The target is a YlbF family regulator from an Oscillospiraceae bacterium.

Target sequence: MDIIELSRELGRKIQQEESYVALQEANKAVEADEALQALIGEFNLHKLQLNEKLTAAERDEEAIKELNTKMRTLYADIMANDSMIKLNEAKNTFDGIMQRVFAIVSNSANGEDPNTTDYHACTGSCSTCGGCH

Starting minibinder: SSEEVKERLLELIDNEEFMRIFFEGLGLPPLSPSQREYLKRKLKQFIEDHFDDLENLQDRDLDEEQLLDLLFYFFFNMIDENGNFSDPFQQ

Predicted complex (target, then binder):
Amino acid sequence: MDIIELSRELGRKIQQEESYVALQEANKAVEADEALQALIGEFNLHKLQLNEKLTAAERDEEAIKELNTKMRTLYADIMANDSMIKLNEAKNTFDGIMQRVFAIVSNSANGEDPNTTDYHACTGSCSTCGGCH
Amino acid sequence: SSEEVKERLLELIDNEEFMRIFFEGLGLPPLSPSQREYLKRKLKQFIEDHFDDLENLQDRDLDEEQLLDLLFYFFFNMIDENGNFSDPFQQ
């Protein structure tokens, strides 16, 4: 099996991961959450209004501050929503697995031993970790 | 002058007092040093890529409070670009 076929097998295994399935289900829950979607809609409306105020010839500073305050409150409410919390948890778990997968591949391509290399947390140098981005 | 505003905003992202006020304004839990550095890098990159999308800032003279409001705007656009409100502080 060449490395391209191995990469396809890896892709199939990734889609079988419990965390991948959980992430797909969490995405569906967010889409179906009417209260959350209403908050997101309101957030997006205020963002368009804020853009208008920021680029206007005459700055309405009170309007800019008011829109920022409303958007910060909406952001907090969105991030506290149960569907959003579950999405972020699933994303964190899946991203952690993918971080290790990419590190093993990247480190191996840079000459490290594939049998022992793994993700190594950065201590302030991306060149040391090979994948801090 | 939009170059000046962009450069001043990028400099303020490295200012600890300015960023502390920004994070407190969002109501987020205290961030670890690595989370703060990650977000600073993402915000700087997003501003570099998207500052010119804001027309009419070229001739503005903005103070720090106004630059903070602008940083909130960029943050809100950065999280929206990911297609959902995923946690922007993930490494």
């Amino acid at each position: 099996m060449d490395i391209i076929e191995l990469s396809r097998e890896l892709g199939r295994k990734i889609q079988q991961e419990e965390s991948y399935v959980a992430l797909q289900e969490a995405n569906k829950a967010v889409e179906a959450d009417e209260a959350l979607q209403a908050l997101i809609g309101e957030f997006n409306l205020h963002k368009l209004q804020l853009n208008e105020k920021l680029t206007a010839a005459e700055r309405d500073e009170e309007a800019i501050k008011e829109l920022n305050t409303k958007m910060r409150t909406l952001y907090a409410d969105i991030m506290a929503n149960d569907s959003m919390i579950k999405l972020n948890e699933a994303k964190n778990t899946f991203d952690g697995i993918m971080q290790r997968v990419f590190a093993i591949v990247s480190n191996s391509a840079n000459g490290e031993d594939p049998n022992t290399t793994d993700y190594h947390a950065c201590t302030g140098s991306c060149s040391t970790c090979g994948g801090c981005h | 002058s939009s170059e000046e505003v962009k450069e001043r905003l990028l400099e303020l992202i490295d200012n600890e007092e300015f960023m502390r006020i920004f994070f407190e304004g969002l109501g987020l839990p205290p961030l670890s040093p690595s989370q703060r550095e990650y977000l600073k890098r993402k915000l700087k990159q997003f501003i570099e890529d998207h500052f010119d999308d804001l027309e009419n800032l070229q001739d503005r003279d903005l103070d720090e409070e106004q630059l903070l409001d602008l940083l909130f705007y960029f943050f809100f656009n950065m999280i929206d670009e990911n297609g959902n409100f995923s946690d922007p502080f993930q490494q």

Every structure and binding effect described here is a computer prediction, not a measurement.

The first mutant, I79V+F85P, comes out ahead of the starting design in the prediction. In the loop after binder helix 4, Pro85 keeps Phe85's contacts with target Ile40, Phe43, Tyr75 and Ile78 but gives up Met84. On the helix, Val79 lets go of target Phe43 and stays against Tyr75, which gains a backbone hydrogen bond with binder Ser86. Proline may stiffen the loop while still covering this hydrophobic patch, though neither swap is tested alone. Both enter the working design.

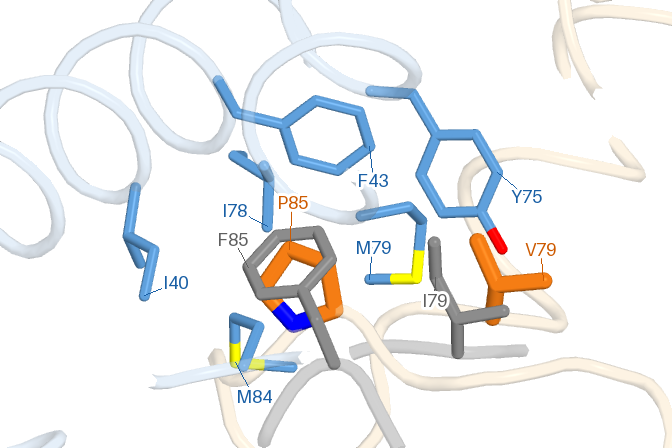
I79V+F85P near target Ile40, Phe43, Tyr75 and Ile78, with old side chains gray, new ones orange and target residues blue. Only one of the repeated predictions is pictured each time, with dashes for its possible hydrogen bonds; only those that persist from model to model count as bonds in the text.

L57Y+Y73E is predicted to diminish binding sharply. Tyr73, on binder helix 4, lies against target Leu50, Asn51 and Leu54 and hydrogen bonds to Asn51. Glutamate keeps only the leucine contacts, and the binder settles in a different position. A charge beside leucines is a plausible cost, but the swap at loop position 57, which only grazes the target, may contribute.

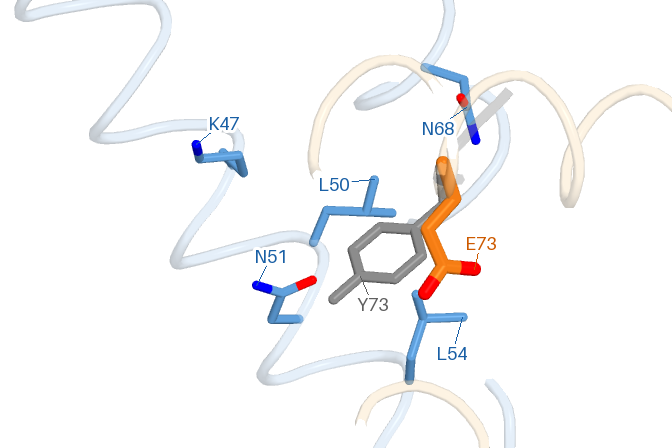
Y73E among target Leu50, Asn51 and Leu54.

The calculation disfavors D87A. Binder Asp87, in a loop, only brushes target Tyr75, Met79 and Asn88, and alanine makes no lasting contact. Nearby, binder Val79 loses target Tyr75 and binder Pro85 loses target Ile40, so the aspartate may help shape the loop.

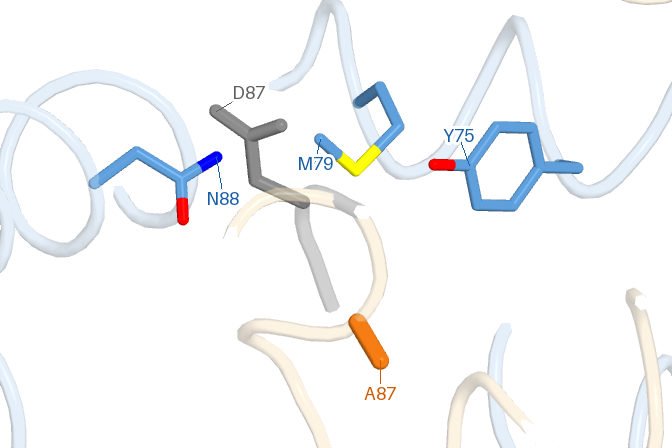
D87A near target Tyr75, Met79 and Asn88.

L57F+F76Y comes out behind in the prediction. Phe76, on binder helix 4, nestles among target Phe43, Leu50, Met71 and Arg72. Tyrosine trades Leu50 for Tyr75 and hydrogen bonds to the Arg72 backbone, while binder position 57 stays peripheral. The hydroxyl may fit poorly in this largely nonpolar pocket, though the two swaps cannot be separated.

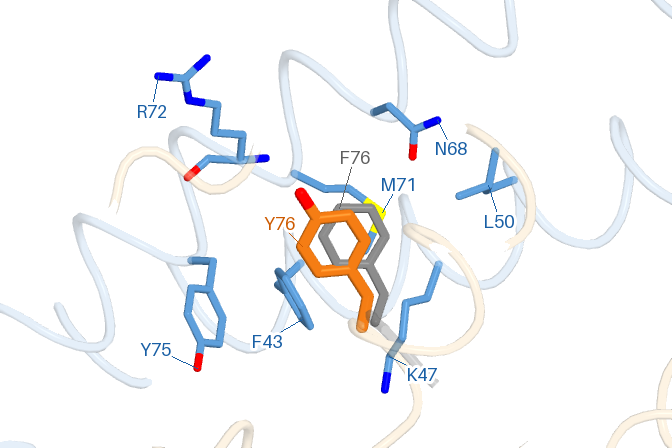
F76Y surrounded by target Phe43, Leu50, Met71, Arg72 and Tyr75.

With F75D, binding is predicted to weaken greatly. Phe75 on binder helix 4 rests against target Tyr75, and with aspartate there the calculation finds no reliable arrangement for the complex. A short, charged side chain probably cannot replace the ring, either against the tyrosine or within the binder's own fold.

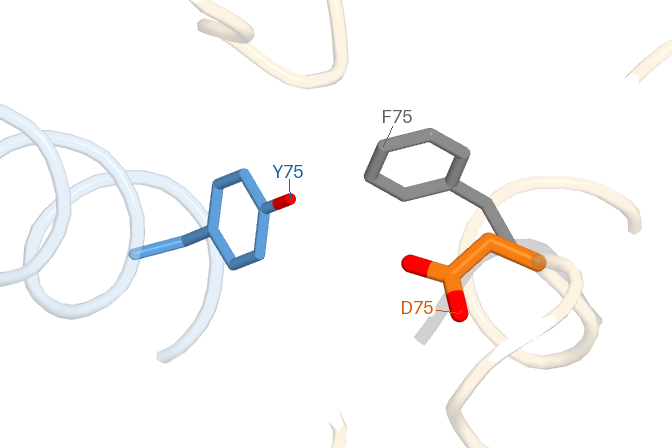
F75D beside target Tyr75.

R60Q is predicted to boost binding. Neither arginine nor glutamine at this binder loop position holds a persistent contact with the target, so the contacts do not explain the gain. Arg60 lies near target Arg59 in the starting model, and removing its positive charge might ease repulsion. Gln60 joins the working design.

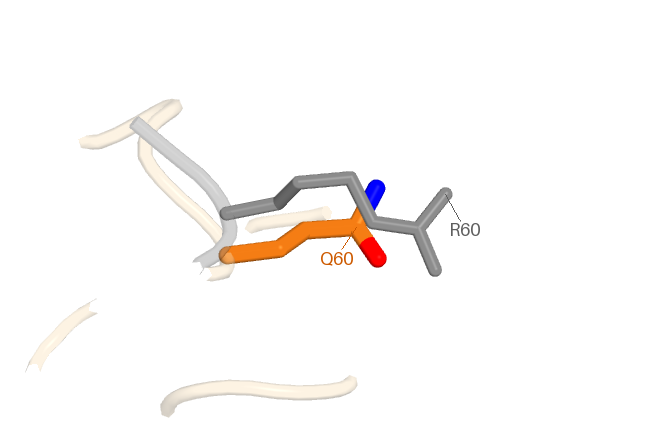
R60Q, with no target residue near enough to draw.

F72Y leaves predicted binding essentially unchanged. On binder helix 4, either ring lies against target Asn68 and Arg72, and the hydroxyl finds no hydrogen bond to the target. The ring seems to be what counts. The working design keeps Phe72.

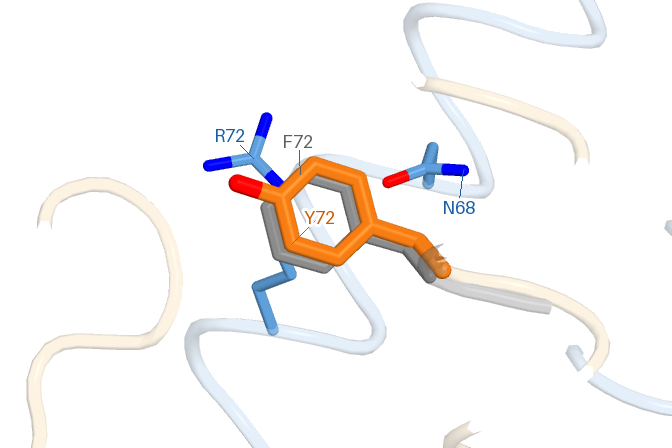
F72Y against target Asn68 and Arg72.

L57A+Q91N also comes out about level in the prediction. Binder Leu57 skims target Leu54 and Arg59, and the binder's last residue, Gln91, skims target Asp95. The shorter replacements lose these faint contacts, which suggests that neither loop side chain contributes much. Neither swap is kept.

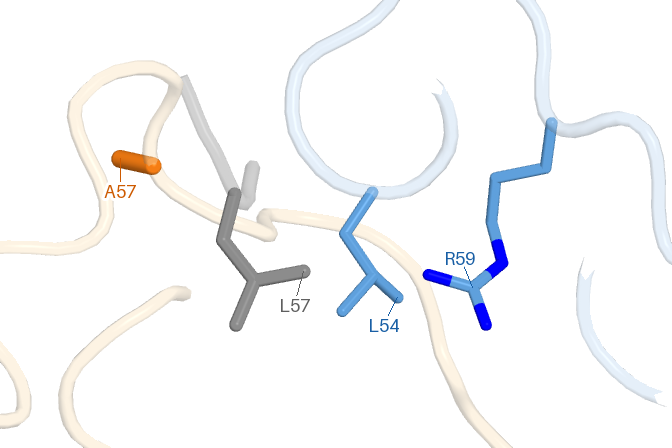
L57A near target Leu54 and Arg59.

F72Q+Q90S is disfavored by the calculation. Binder Gln72 stays against target Asn68 and Arg72 and adds hydrogen bonds to both. In the binder's tail, Ser90 loses Gln90's hydrogen bond to the target Asn88 backbone and most of its contact with Lys91. Either swap could be responsible, but the new hydrogen bonds are not enough to offset the losses.

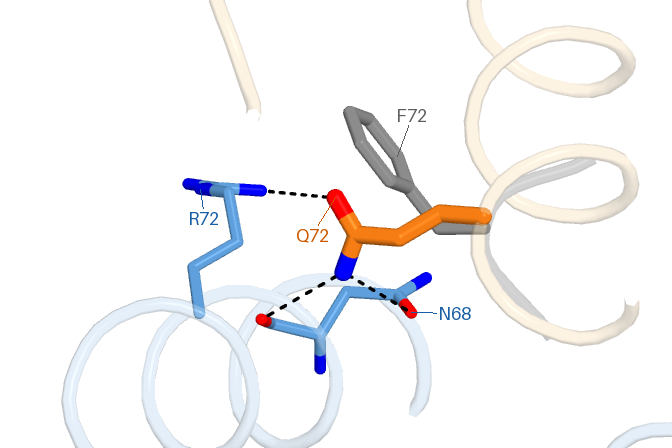
F72Q beside target Asn68 and Arg72.

L57P+F76M falls far behind in the prediction. Binder Pro57 grazes the same target residues as leucine does. Binder Met76 keeps target Phe43 and Met71 but exchanges Arg72 for Tyr75. A flexible chain may fill the pocket less well than a flat ring, although this mutant cannot rule out a cost from the proline.

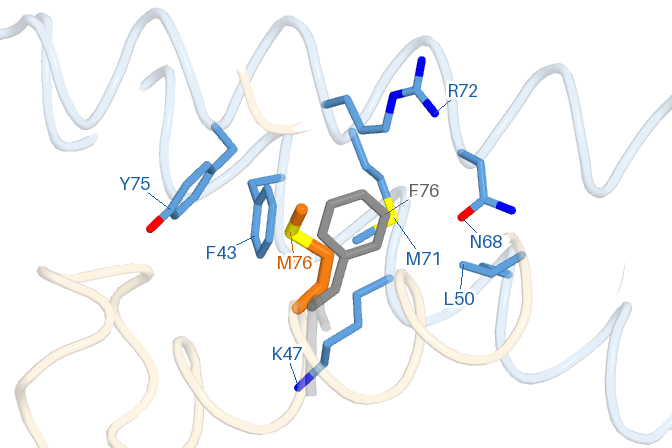
F76M among target Phe43, Met71, Arg72 and Tyr75.

F72V is predicted to weaken binding. Valine still touches target Asn68 but no longer reaches Arg72. Since tyrosine is tolerated at binder position 72 and the glutamine mutant is disfavored, a broad aromatic face along the arginine appears to suit this site.

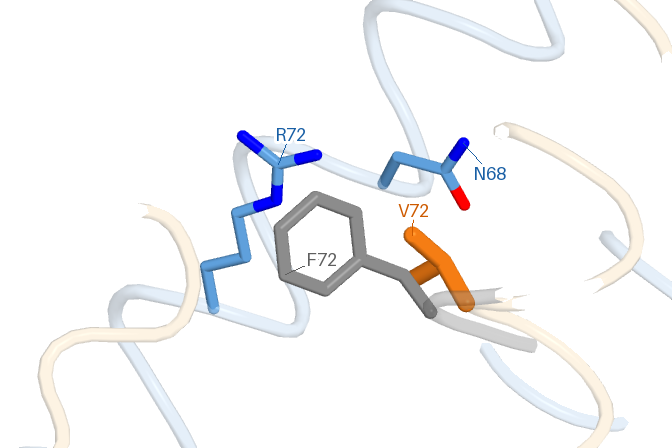
F72V near target Asn68 and Arg72.

The calculation strongly disfavors L70R. Leu70, on binder helix 4, makes only glancing contact with target Leu54. Arginine presses closer and forms a salt bridge with target Glu61, but it also brings its positive charge near target Arg59, which loses contact with binder Leu62. Repulsion, or the loss of a leucine that supports the binder's fold, may outweigh the salt bridge.

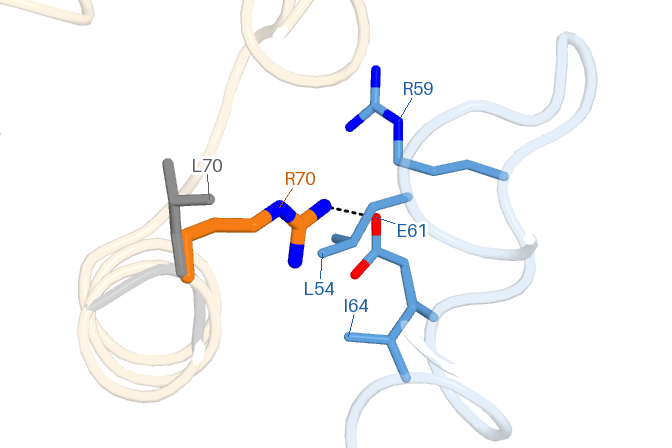
L70R near target Leu54, Arg59 and Glu61.

For E65L+F76Y, the prediction is much weaker binding. Glu65, on binder helix 4, forms a salt bridge with target Lys65, whereas leucine has no stable partner. Binder Tyr76 retains the pocket contacts, adds target Tyr75 and again hydrogen bonds to the Arg72 backbone. The drop exceeds that of L57F+F76Y, hinting that the salt bridge matters, though the mutants differ in other ways too.

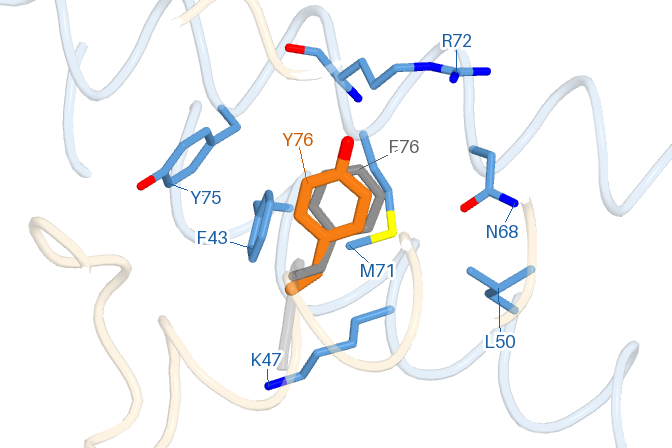
F76Y beside target Phe43, Met71, Arg72 and Tyr75.

F76M on its own is predicted to diminish binding severely. As before, methionine touches target Phe43, Met71 and Tyr75 and loses Arg72. This swap is therefore enough to account for the large drop with L57P+F76M. Hydrophobicity alone seems insufficient in this pocket, where the shape of phenylalanine probably matters.

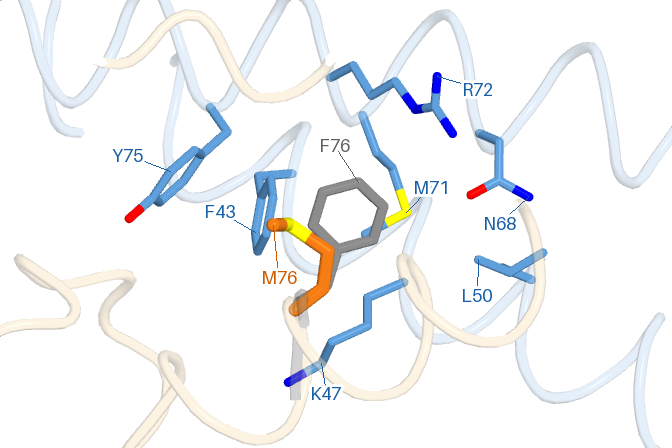
F76M with target Phe43, Met71, Arg72 and Tyr75 around it.

Y73D comes out far behind in the prediction. Like glutamate, aspartate stays near target Leu50 and Leu54 but loses both the contact and the hydrogen bond with Asn51. Binder Asn77 picks up a hydrogen bond to Asn51 without rescuing the mutant. With no second swap involved, this supports the idea that a carboxylate is a poor neighbor for these leucines.

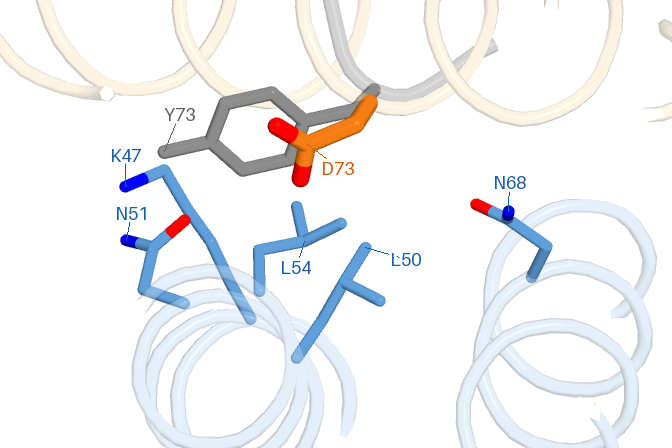
Y73D facing target Leu50, Asn51 and Leu54.

P85Q is heavily disfavored by the calculation. Binder Pro85 covers target Ile40, Phe43, Tyr75 and Ile78, but glutamine keeps no firm hold on the target. The binder moves, and its Phe89 takes over the contact with Ile40. A polar, flexible side chain likely suits neither the hydrophobic patch nor the loop's shape.

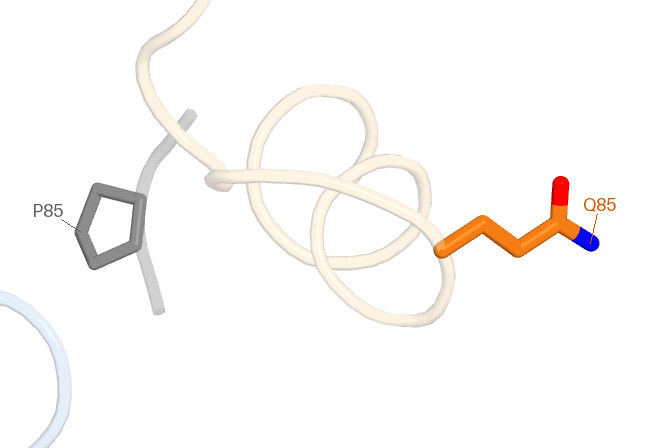
P85Q with the old binder overlaid on the new pose and no target residue near enough to draw.

Q66Y+P85M is predicted to weaken binding substantially. On binder helix 4, Gln66 hydrogen bonds to target Glu61. Tyrosine leaves that partner, lies against target Leu54 and Arg59, and hydrogen bonds to the Leu54 backbone. Binder Met85 keeps proline's contacts and reaches target Met84, as the original phenylalanine does. The cost could come from losing the Glu61 bond, proline's rigidity, or both.

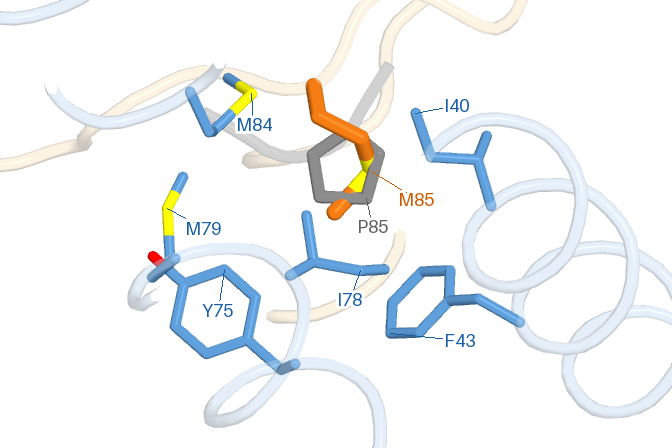
P85M over target Ile40, Phe43, Tyr75, Ile78 and Met84.

Y73I comes out behind in the prediction, though by less than the acidic mutants at this binder position. Isoleucine keeps target Leu50 and Leu54 but loses Asn51. Its nonpolar side chain presumably suits the leucines better than a charge does, while only tyrosine, of the residues tried, serves both the leucines and the asparagine.

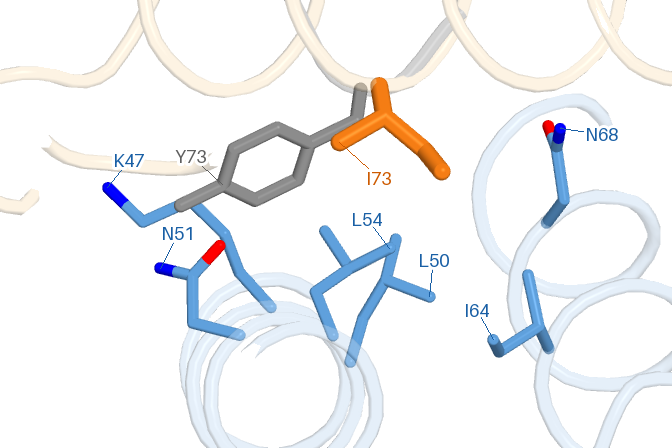
Y73I against target Leu50 and Leu54, near Asn51.

The best design overall is the working design carrying R60Q+I79V+F85P. It comes out far ahead of the start in the prediction, and its interface is modelled with confidence.

Final sequence: SSEEVKERLLELIDNEEFMRIFFEGLGLPPLSPSQREYLKRKLKQFIEDHFDDLENLQDQDLDEEQLLDLLFYFFFNMVDENGNPSDPFQQ

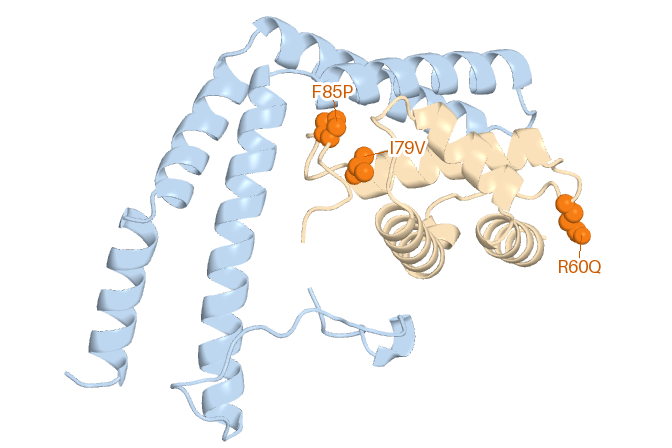
The final complex, with the target pale blue, the binder pale orange and the side chains changed by R60Q+I79V+F85P as orange spheres.

Against this target, the predictions favor an aromatic face on binder helix 4. Position 76 does best as phenylalanine, against target Phe43, Met71 and Arg72. Position 73 favors tyrosine, which covers target Leu50 and Leu54 and hydrogen bonds to Asn51. Position 72 accepts phenylalanine or tyrosine along target Asn68 and Arg72, and binder Phe75 meets target Tyr75. Beyond the helix, binder Pro85, introduced together with Val79, covers the hydrophobic patch around target Ile40 and Ile78, and binder Asp87 is favored over alanine despite little direct contact.

Polar partners surround this core in the final model. Binder Glu65, Asp80 and Glu81 pair with target Lys65, Lys47 and Lys91, respectively, and binder Gln66 hydrogen bonds to target Glu61, although none of these binder residues is swapped alone. Binder positions 57 and 91 appear to tolerate smaller side chains.

The predictions argue against acids at binder positions 73 and 75, methionine at 76, valine at 72 and glutamine at 85. They also disfavor arginine at 60 and 70, toward the end of the site that holds target Arg59. Several mutants gain a hydrogen bond or salt bridge and still fall behind, so the calculation favors keeping the well-fitted nonpolar side chains over trading them for new polar contacts.